# Nanobody mutations at a surface of uracil phosphoribosyltransferase

The nanobody covered a mixed surface on *Burkholderia pseudomallei* uracil phosphoribosyltransferase: strands bearing tyrosines and arginines, a largely hydrophobic patch beside them, and neighbouring loops with polar groups.

Target sequence: MKQDSRFPNLFILDHPLIQHKLTHMRDKDTSTRTFRELLREITLLMGYEITRNLPITTKRVETPLVEIDAPVIAGKKLAIVPVLRAGVGMSDGLLELIPSARVGHIGVYRADDHRPVEYLVRLPDLEDRIFILCDPMVATGYSAAHAIDVLKRRGVPGERLMFLALVAAPEGVQVFQDAHPDVKLYVASLDSHLDDHAYIVPGLGDAGDRLFGTKN

Starting binder: DVQLVESGGGLVQAGGSLRLSCAASGFTGSIIAMYWGRQAPGKGREWVSGIILIIDEIAYASSVKGRFTISRDNAKNTLYLQMNNLKPEDTALYYCARVEASPNGDDKAYWGQGTQVTVSS

Folding the sequences together gives this model.
């Protein structure tokens, strides 16, 4: 992983396979079907990297030859919390990696006065779970920061929260870091900037439209 | 011209029932969800119930769960709220909302003017 000195809580997953798949997702001619497949695959690879430091305990298991104490993940299972709409496409890849993970959902929009409005909050039991929130894009950063607020208001500390995205703009990363310096943000790429319409440049277009085959 | 028009409100005795309708027209954007909210006099807006189309889920606020049923008729572009066993605290202006995807991930909502529900004791 590499870091940017501007953003202490940002981690860039520079693995060649992640970068290769992201490049094909950026390609404007990539079909909806291929985009969905790549999203699942890249998310699986990114999930593998971000779970490196999960706590370990032992379990007594009987192999065909001998009985041993073998490592297993300690504590409560993971929870995956996609941010609607596009984040749903990332849950399949994470669930392939971690089939026992519980799945929640957060749906939020901004009102005319810029206040966040939550139209869906569905979460598993919070206890000691580690939460992976996900959205392919962190553009302005407000929805990502608010999704973290939803969990924090319910008593989940920042060290049990991670946010996973494909591409982020520096503007959105700054908003996220200012709101949640204690929460790690993992991306495949820190892109150049937001354009005048708040699209990530170079980006990959509208991830929701590309994932679901819609157009605006 | 996008439009959400609520109907079916009125005065009802406690324990009674009402069915609200919300007709949607003019929308061309990618829908994520539709929901009912309410605003009691002197209070803020309260989320009541929603249909989250992208994940095919229905959710209810704890205060109405078991009494209210949300549904949608796709052919008529109409959202419904069946309200049973109404209580005086259900008195509010009820409005529907439609959440649409935004290209930059900052989704937008549209809502109607609402229909008044008054529950007498």
């Amino acid at each position: 992983m590499k870091q940017d000195s501007r953003f202490p809580n940002l981690f860039i997953l520079d693995h060649p396979l992640i970068q290769h798949k992201l490049t094909h997702m950026r390609d404007k001619d990539t079909s909806t079907r291929t985009f969905r497949e790549l999203l699942r695959e890249i998310t699986l690879l990114m999930g593998y990297e971000i779970t490196r430091n999960l706590p370990i305990t032992t379990k007594r298991v009987e192999t065909p030859l001998v009985e041993i104490d073998a490592p297993v993940i300690a504590g409560k299972k993971l929870a995956i919390v996609p941010v609607l709409r596009a984040g749903v496409g990332m849950s399949d890849g994470l669930l392939e990696l971690i089939p026992s993970a519980r799945v929640g959902h957060i749906g939020v929009y901004r009102a005319d006065d810029h206040r966040p409005v939550e139209y869906l909050v569905r979460l598993p039991d919070l206890e000691d779970r580690i939460f992976i929130l996900c959205d392919p894009m962190v553009a302005t950063g407000y929805s990502a920061a608010h999704a973290i607020d939803v969990l924090k208001r319910r008593g989940v500390p920042g060290e049990r929260l991670m946010f996973l995205a494909l591409v982020a703009a520096p503007e959105g990363v700054q908003v996220f870091q200012d709101a949640h310096p204690d929460v790690k943000l993992y991306v495949a790429s820190l892109d150049s900037h937001l354009d005048d319409h708040a699209y990530i440049v170079p980006g990959l277009g509208d991830a929701g439209d590309r994932l679901f085959g819609t157009k605006n | 011209d996008v439009q959400l028009v609520e109907s079916g409100g009125g005065l009802v005795q406690a324990g009674g029932s009402l069915r609200l309708s919300c007709a949607a027209s003019g929308f061309t954007g990618s829908i994520i969800a539709m929901y009912w909210g309410r605003q009691a006099p002197g209070k803020g807006r309260e989320w009541v119930s929603g249909i989250i189309l992208i994940i095919d889920e229905i959710a209810y606020a704890s205060s109405v769960k078991g009494r209210f049923t949300i549904s949608r008729d796709n052919a008529k572009n109409t959202l419904y709220l069946q309200m049973n066993n109404l209580k005086p605290e259900d008195t509010a202006l009820y409005y529907c909302a439609r959440v649409e995807a935004s290209p930059n991930g900052d989704d937008k909502a549209y809502w109607g003017q609402g229909t008044q529900v008054t529950v007498s004791s």

Initially, the binder's CDR1 lay against target Arg85, Tyr109 and Tyr119. CDR2 covered target Leu84, Val88 and Phe212, while CDR3 reached Thr140, Ala198 and Tyr199 in the target's loops. All structures and outcomes were computed, with each verdict resting on a predicted interface's score rather than an experiment. Each candidate introduced binder mutations into the template, the best design so far.

## Candidate 1

Ala101 to Pro with Lys108 to Arg outperformed the start in silico and became the template. Proline kept alanine's contact with target Arg85, and arginine only grazed target Tyr109 and Arg110. Binder Asp106 and Asp107 gained packing against target Arg110 and Tyr109, respectively. Proline may have steadied CDR3, although neither mutation was tested alone.

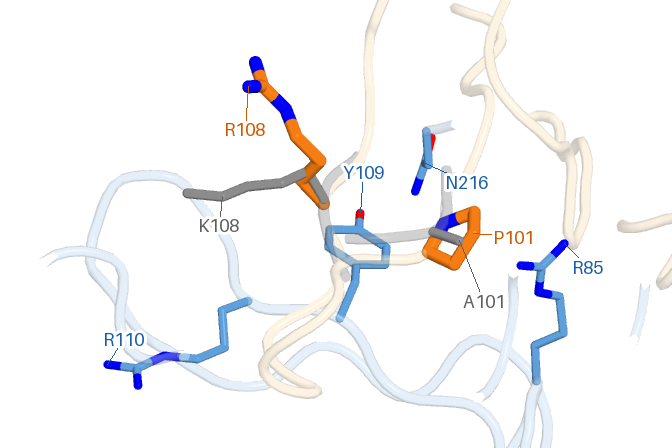
Ala101 to Pro and Lys108 to Arg, with old side chains gray, new ones orange, and target Arg85, Tyr109 and Arg110 blue. Dashes in these pictures mark polar contacts in a single prediction; the text goes by what most predictions agree on, which may be fewer bonds.

## Candidate 2

Tyr35 to Trp with Ala109 to Ile was predicted to bind worse. Tryptophan reached target Tyr119 but gave up tyrosine's hydrogen bond to target Tyr109, which isoleucine touched as alanine had. Binder Ile32 and Ala33 lost contact with target Tyr119, suggesting that the added bulk displaced neighbours.

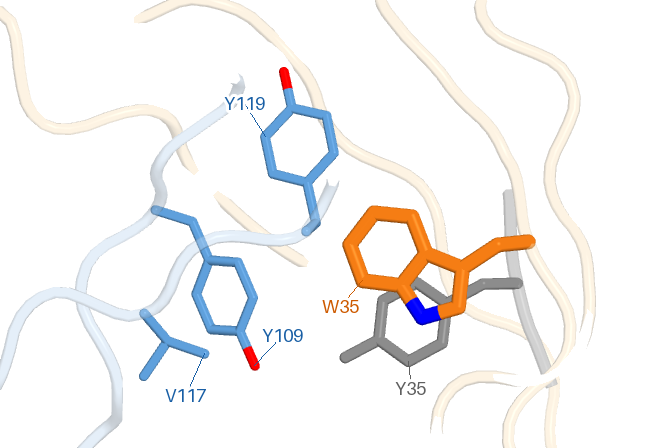
Tyr35 to Trp beside target Tyr109, Val117 and Tyr119.

## Candidate 3

The modelled interface deteriorated with Ile58 to Glu, Glu100 to Gln and Pro103 to Met. The new glutamate's backbone bonded to target Arg122, methionine added target Gly205 to proline's contacts, and position 100 remained unengaged. However, binder Asp106 lost its salt bridge to target Arg110, possibly outweighing those gains.

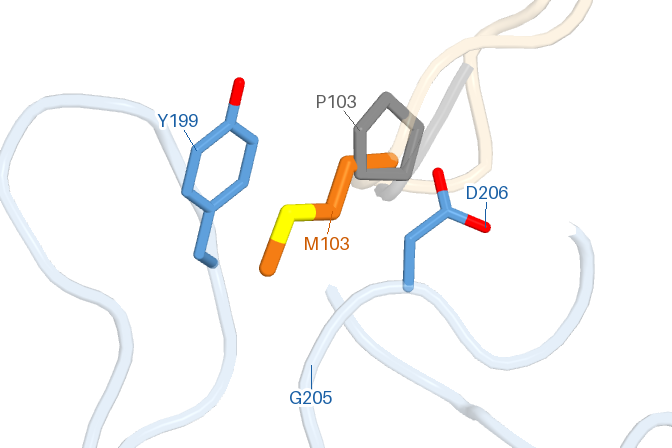
Pro103 to Met near target Tyr199, Gly205 and Asp206.

## Candidate 4

Glu57 to Asp with Pro101 to Ala was probably inferior by the score. The shorter acid still paired with target Arg122, but alanine only brushed target Arg85, where proline had packed. The salt bridge between binder Asp106 and target Arg110 again disappeared, hinting at a disturbed CDR3.

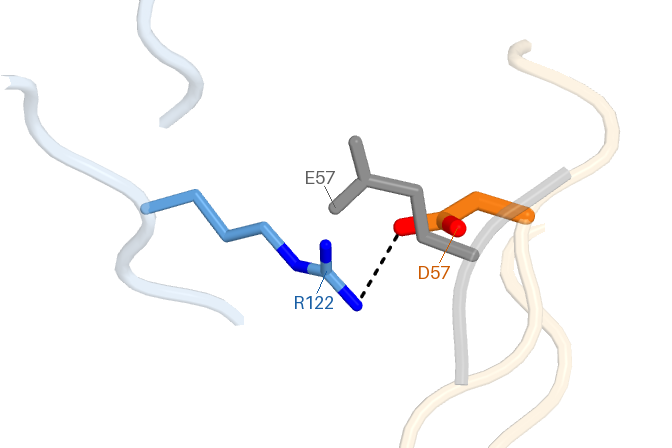
Glu57 to Asp opposite target Arg122.

## Candidate 5

Tyr35 to Leu, Ser102 to Gly and Asn104 to Gly were predicted to be advantageous together and were carried forward. Leucine fitted against target Tyr109 and Tyr119, dispensing with tyrosine's hydrogen bond. Where asparagine had rested on target Thr140 and Ala198, binder Gly104 formed backbone hydrogen bonds with both. Position 102 had no lasting contact either way. Glycine's flexibility may have allowed a closer approach.

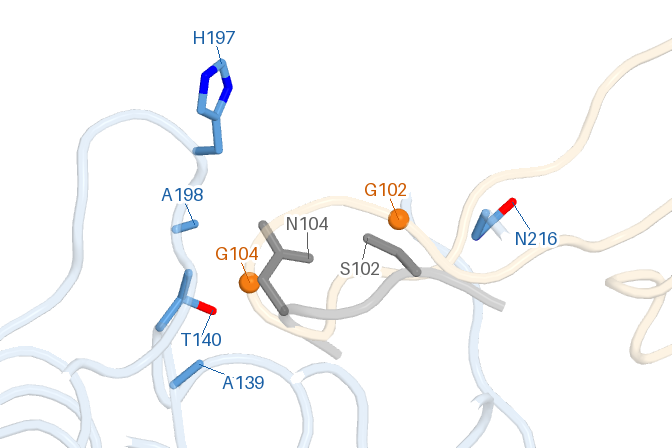
Asn104 to Gly and Ser102 to Gly near target Thr140 and Ala198.

## Candidate 6

Ile54 to Trp with Asp107 to Glu underperformed in silico. Tryptophan retained isoleucine's contacts with target Arg85 and Phe212, and glutamate added a hydrogen bond to target Tyr119. Yet binder Ile55 left target Leu84 and Val88, and binder Gly104 lost its bond to the target Thr140 backbone. The larger residues apparently fitted at a cost elsewhere.

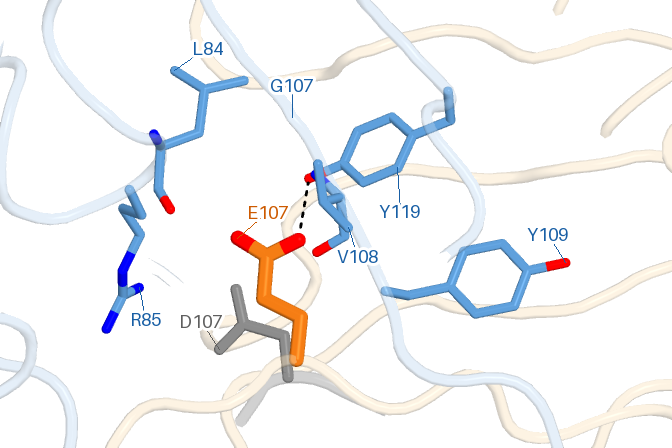
Asp107 to Glu among target Val108, Tyr109 and Tyr119.

## Candidate 7

With Ala33 to Val and Ile54 to Val, the modelled interface improved, giving a new template. Binder Val33 touched target Arg85 as well as Tyr119, while binder Val54 traded target Arg85 for Val88 and kept Phe212. Binder Ile32 also reached target Phe212. Enlarging one side chain while trimming another may have evened out the packing, although binder Gly104 lost its bonds to target Thr140.

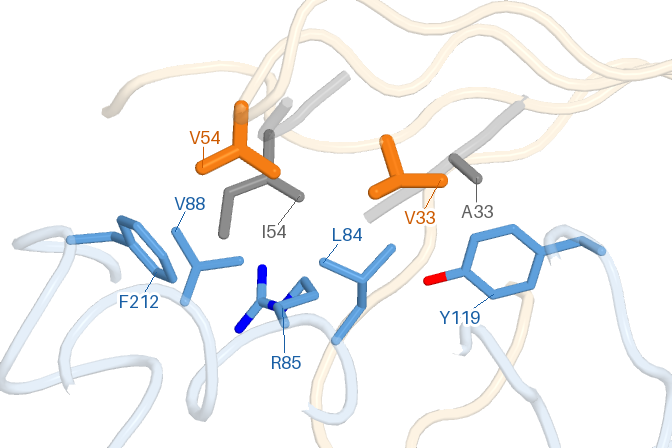
Ile54 to Val and Ala33 to Val with target Arg85, Val88, Tyr119 and Phe212.

## Candidate 8

Val54 to Met, Ile55 to Gln and Asp106 to Glu were predicted to be severely damaging as a set. Methionine lost valine's contacts with target Val88 and Phe212. Glutamine merely skimmed target Val88, where isoleucine had also covered Leu84 and His105. Glutamate preserved the salt bridge to target Arg110, so lost hydrophobic packing seemed the likelier cause.

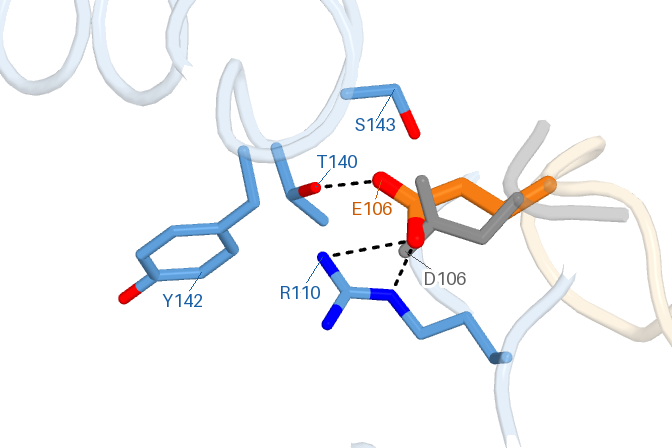
Asp106 to Glu near target Arg110, Thr140 and Ser143.

## Candidate 9

The reversions Leu35 to Tyr and Arg108 to Lys gave a design predicted to bind far worse. Tyrosine regained its hydrogen bond to target Tyr109, but the binder shifted. Lysine lost arginine's contact with target Arg110. Flat guanidinium groups can stack despite their like charges, which might explain a preference for arginine.

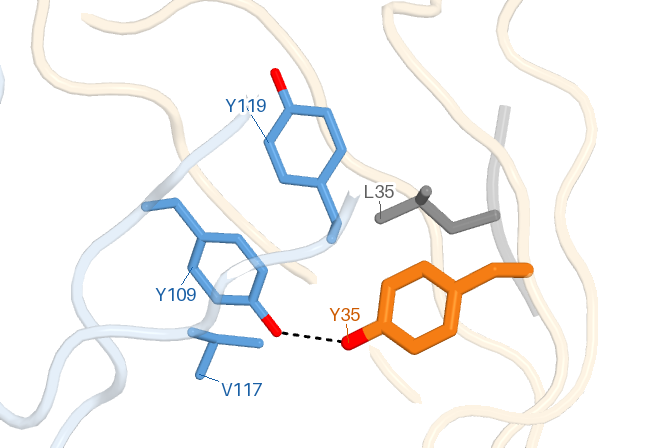
Leu35 to Tyr beside target Tyr109, Val117 and Tyr119.

## Candidate 10

Combining Leu35 to Tyr, Pro101 to Ala and Gly104 to Arg proved slightly inferior by the score. The binder again moved, tyrosine kept little of leucine's packing, and alanine lost target Asp206. Arginine spread across target His197, Ala198 and Tyr199, perhaps partly compensating.

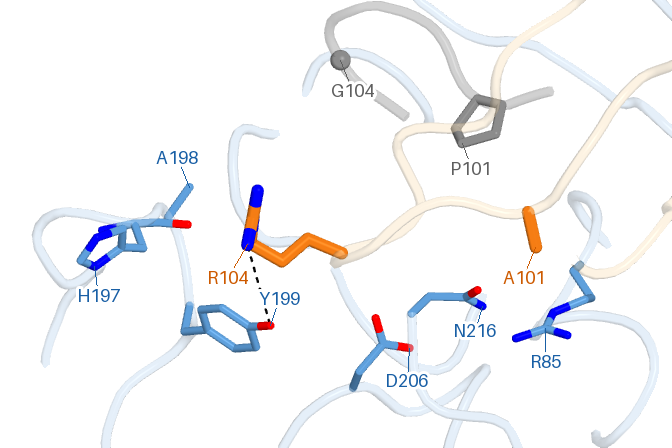
Gly104 to Arg and Pro101 to Ala near target Arg85, His197 and Tyr199, with the old binder superimposed on the new pose.

## Candidate 11

Pro101 to Ala, Gly104 to Arg and Asp106 to Gly were predicted to be tolerated, roughly matching the template without replacing it. Alanine made only glancing contacts, arginine bonded to the target backbone at Asp196, and glycine removed the salt bridge to target Arg110. New packing of binder Val99 and Asp107 against target Arg85 may have offset the losses.

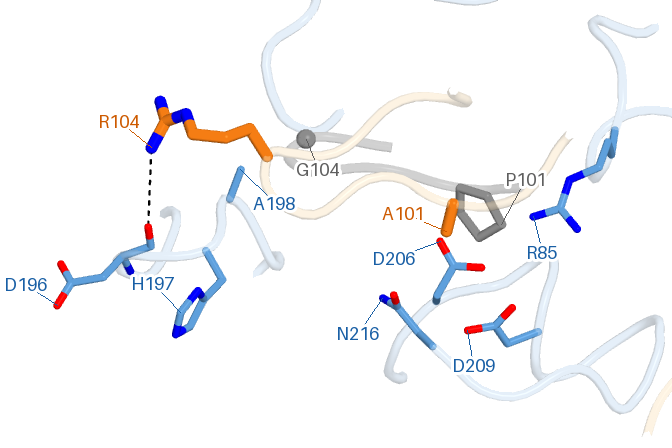
Gly104 to Arg and Pro101 to Ala near target Arg85, Asp196 and Asp206, with the old binder overlaid on the new pose.

## Candidate 12

Arg108 to Met with Ala109 to Phe greatly underperformed in silico. Phenylalanine extended alanine's contact from target Tyr109 to Tyr119. Methionine, however, abandoned target Arg110, which also lost its salt bridge with binder Asp106. Either arginine's removal or the ring's bulk could have unsettled CDR3.

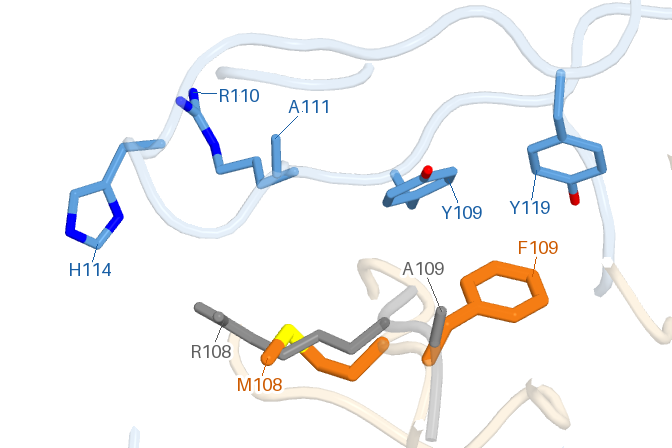
Ala109 to Phe and Arg108 to Met with target Tyr109, Arg110 and Tyr119.

## Candidate 13

The modelled interface held about level with Ile32 to Phe, Val33 to Ala and Val54 to Ile, so the template stayed. Binder positions 32 and 54 both lost target Phe212 and lay against Arg85, while alanine retained only target Tyr119. A restored bond from binder Gly104 to target Thr140 may have balanced the sparser packing.

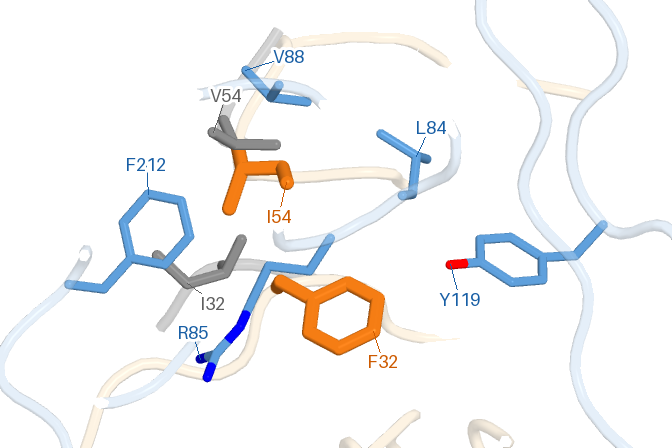
Val54 to Ile and Ile32 to Phe near target Arg85, Val88 and Phe212.

## Candidate 14

Val33 to Tyr with Pro101 to Arg was far inferior by the score. Arginine exchanged proline's packing on target Arg85 and Asp206 for a salt bridge to target Asp135. Tyrosine reached target Leu84, but both it and binder Leu35 lost target Tyr119. Two large residues plausibly overcrowded this region.

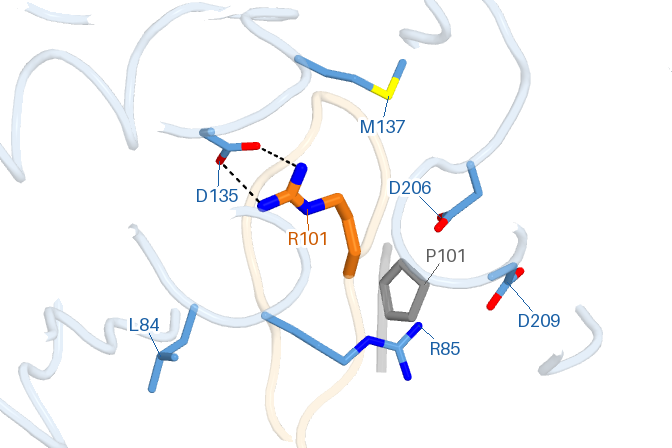
Pro101 to Arg among target Arg85, Asp135 and Asp206.

## Candidate 15

Ile32 to Phe with Asp106 to Gly was predicted to be damaging. Phenylalanine kept isoleucine's partners, target Arg85 and Phe212, whereas glycine forfeited the salt bridge to target Arg110 and hydrogen bond to target Ser143. Each mutation had appeared in a neutral combination, so their cost presumably depended on accompanying changes.

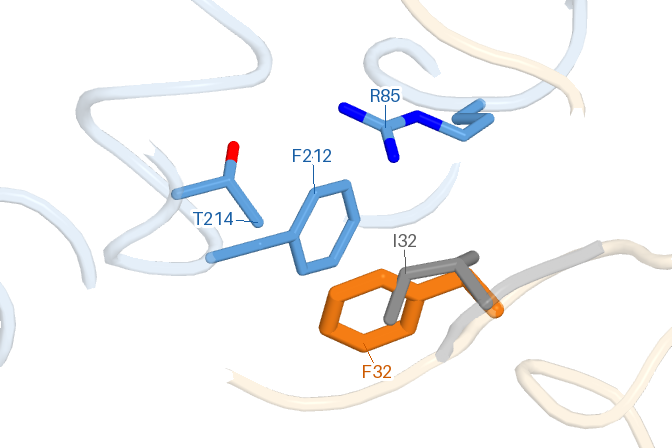
Ile32 to Phe beside target Arg85, Phe212 and Thr214.

## Candidate 16

After Ile32 to Glu and Val33 to Ala, the modelled interface deteriorated. Glutamate formed a salt bridge with target Arg85 but lost target Phe212, and alanine no longer reached that arginine. Binder Val54 also left target Val88. The charge pair apparently could not repay the lost nonpolar packing.

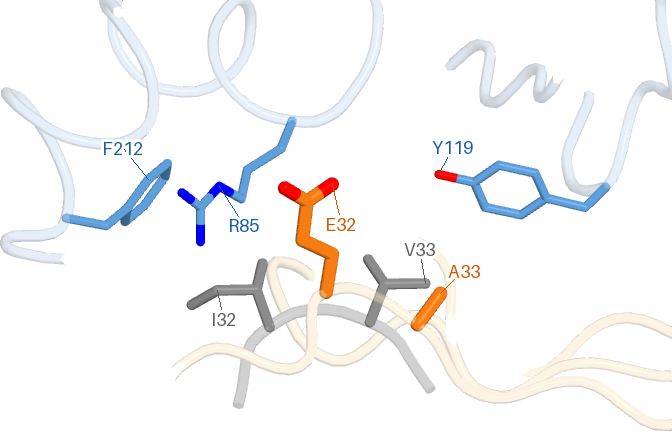
Ile32 to Glu and Val33 to Ala with target Arg85, Tyr119 and Phe212.

## The resulting design

Candidate 7 was best overall, with a confidently modelled interface, and was predicted to bind far better than the start. It carried Ala33 to Val, Tyr35 to Leu, Ile54 to Val, Ala101 to Pro, Ser102 to Gly, Asn104 to Gly and Lys108 to Arg.

Final binder: DVQLVESGGGLVQAGGSLRLSCAASGFTGSIIVMLWGRQAPGKGREWVSGIILVIDEIAYASSVKGRFTISRDNAKNTLYLQMNNLKPEDTALYYCARVEPGPGGDDRAYWGQGTQVTVSS

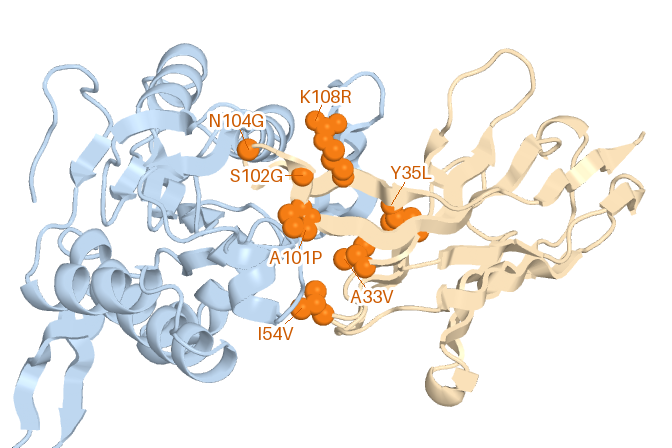
The whole complex, with the target pale blue, the binder pale orange and side chains that differ from the start as orange spheres.

## What this target wants

The predictions favored moderately sized aliphatic side chains at the core. Binder Ile32, Val33 and Leu35 covered target Arg85, Phe212, Tyr119 and Tyr109, while binder Ile52, Val54 and Ile55 extended the packing over target Leu120, Val88, Leu84 and His105. Framework Trp47 and Trp111 met the target tyrosines, and an acid at binder position 57 paired with target Arg122.

In CDR3, the models preferred Pro101 against target Arg85 and Asp206, Gly104 bonding to the target Ala198 backbone, and Asp106, Asp107 and Arg108 around target Arg110. Binder positions 101, 104 and 106 could nevertheless change together without clear cost.

The predictions disfavored combinations that put aromatic bulk at binder positions 33, 35, 54 or 109, placed polar residues at 32 or 55, or removed Arg108. Because mutations always came in groups, these individual preferences remained inferences. A new hydrogen bond or salt bridge often failed to compensate for disturbed packing.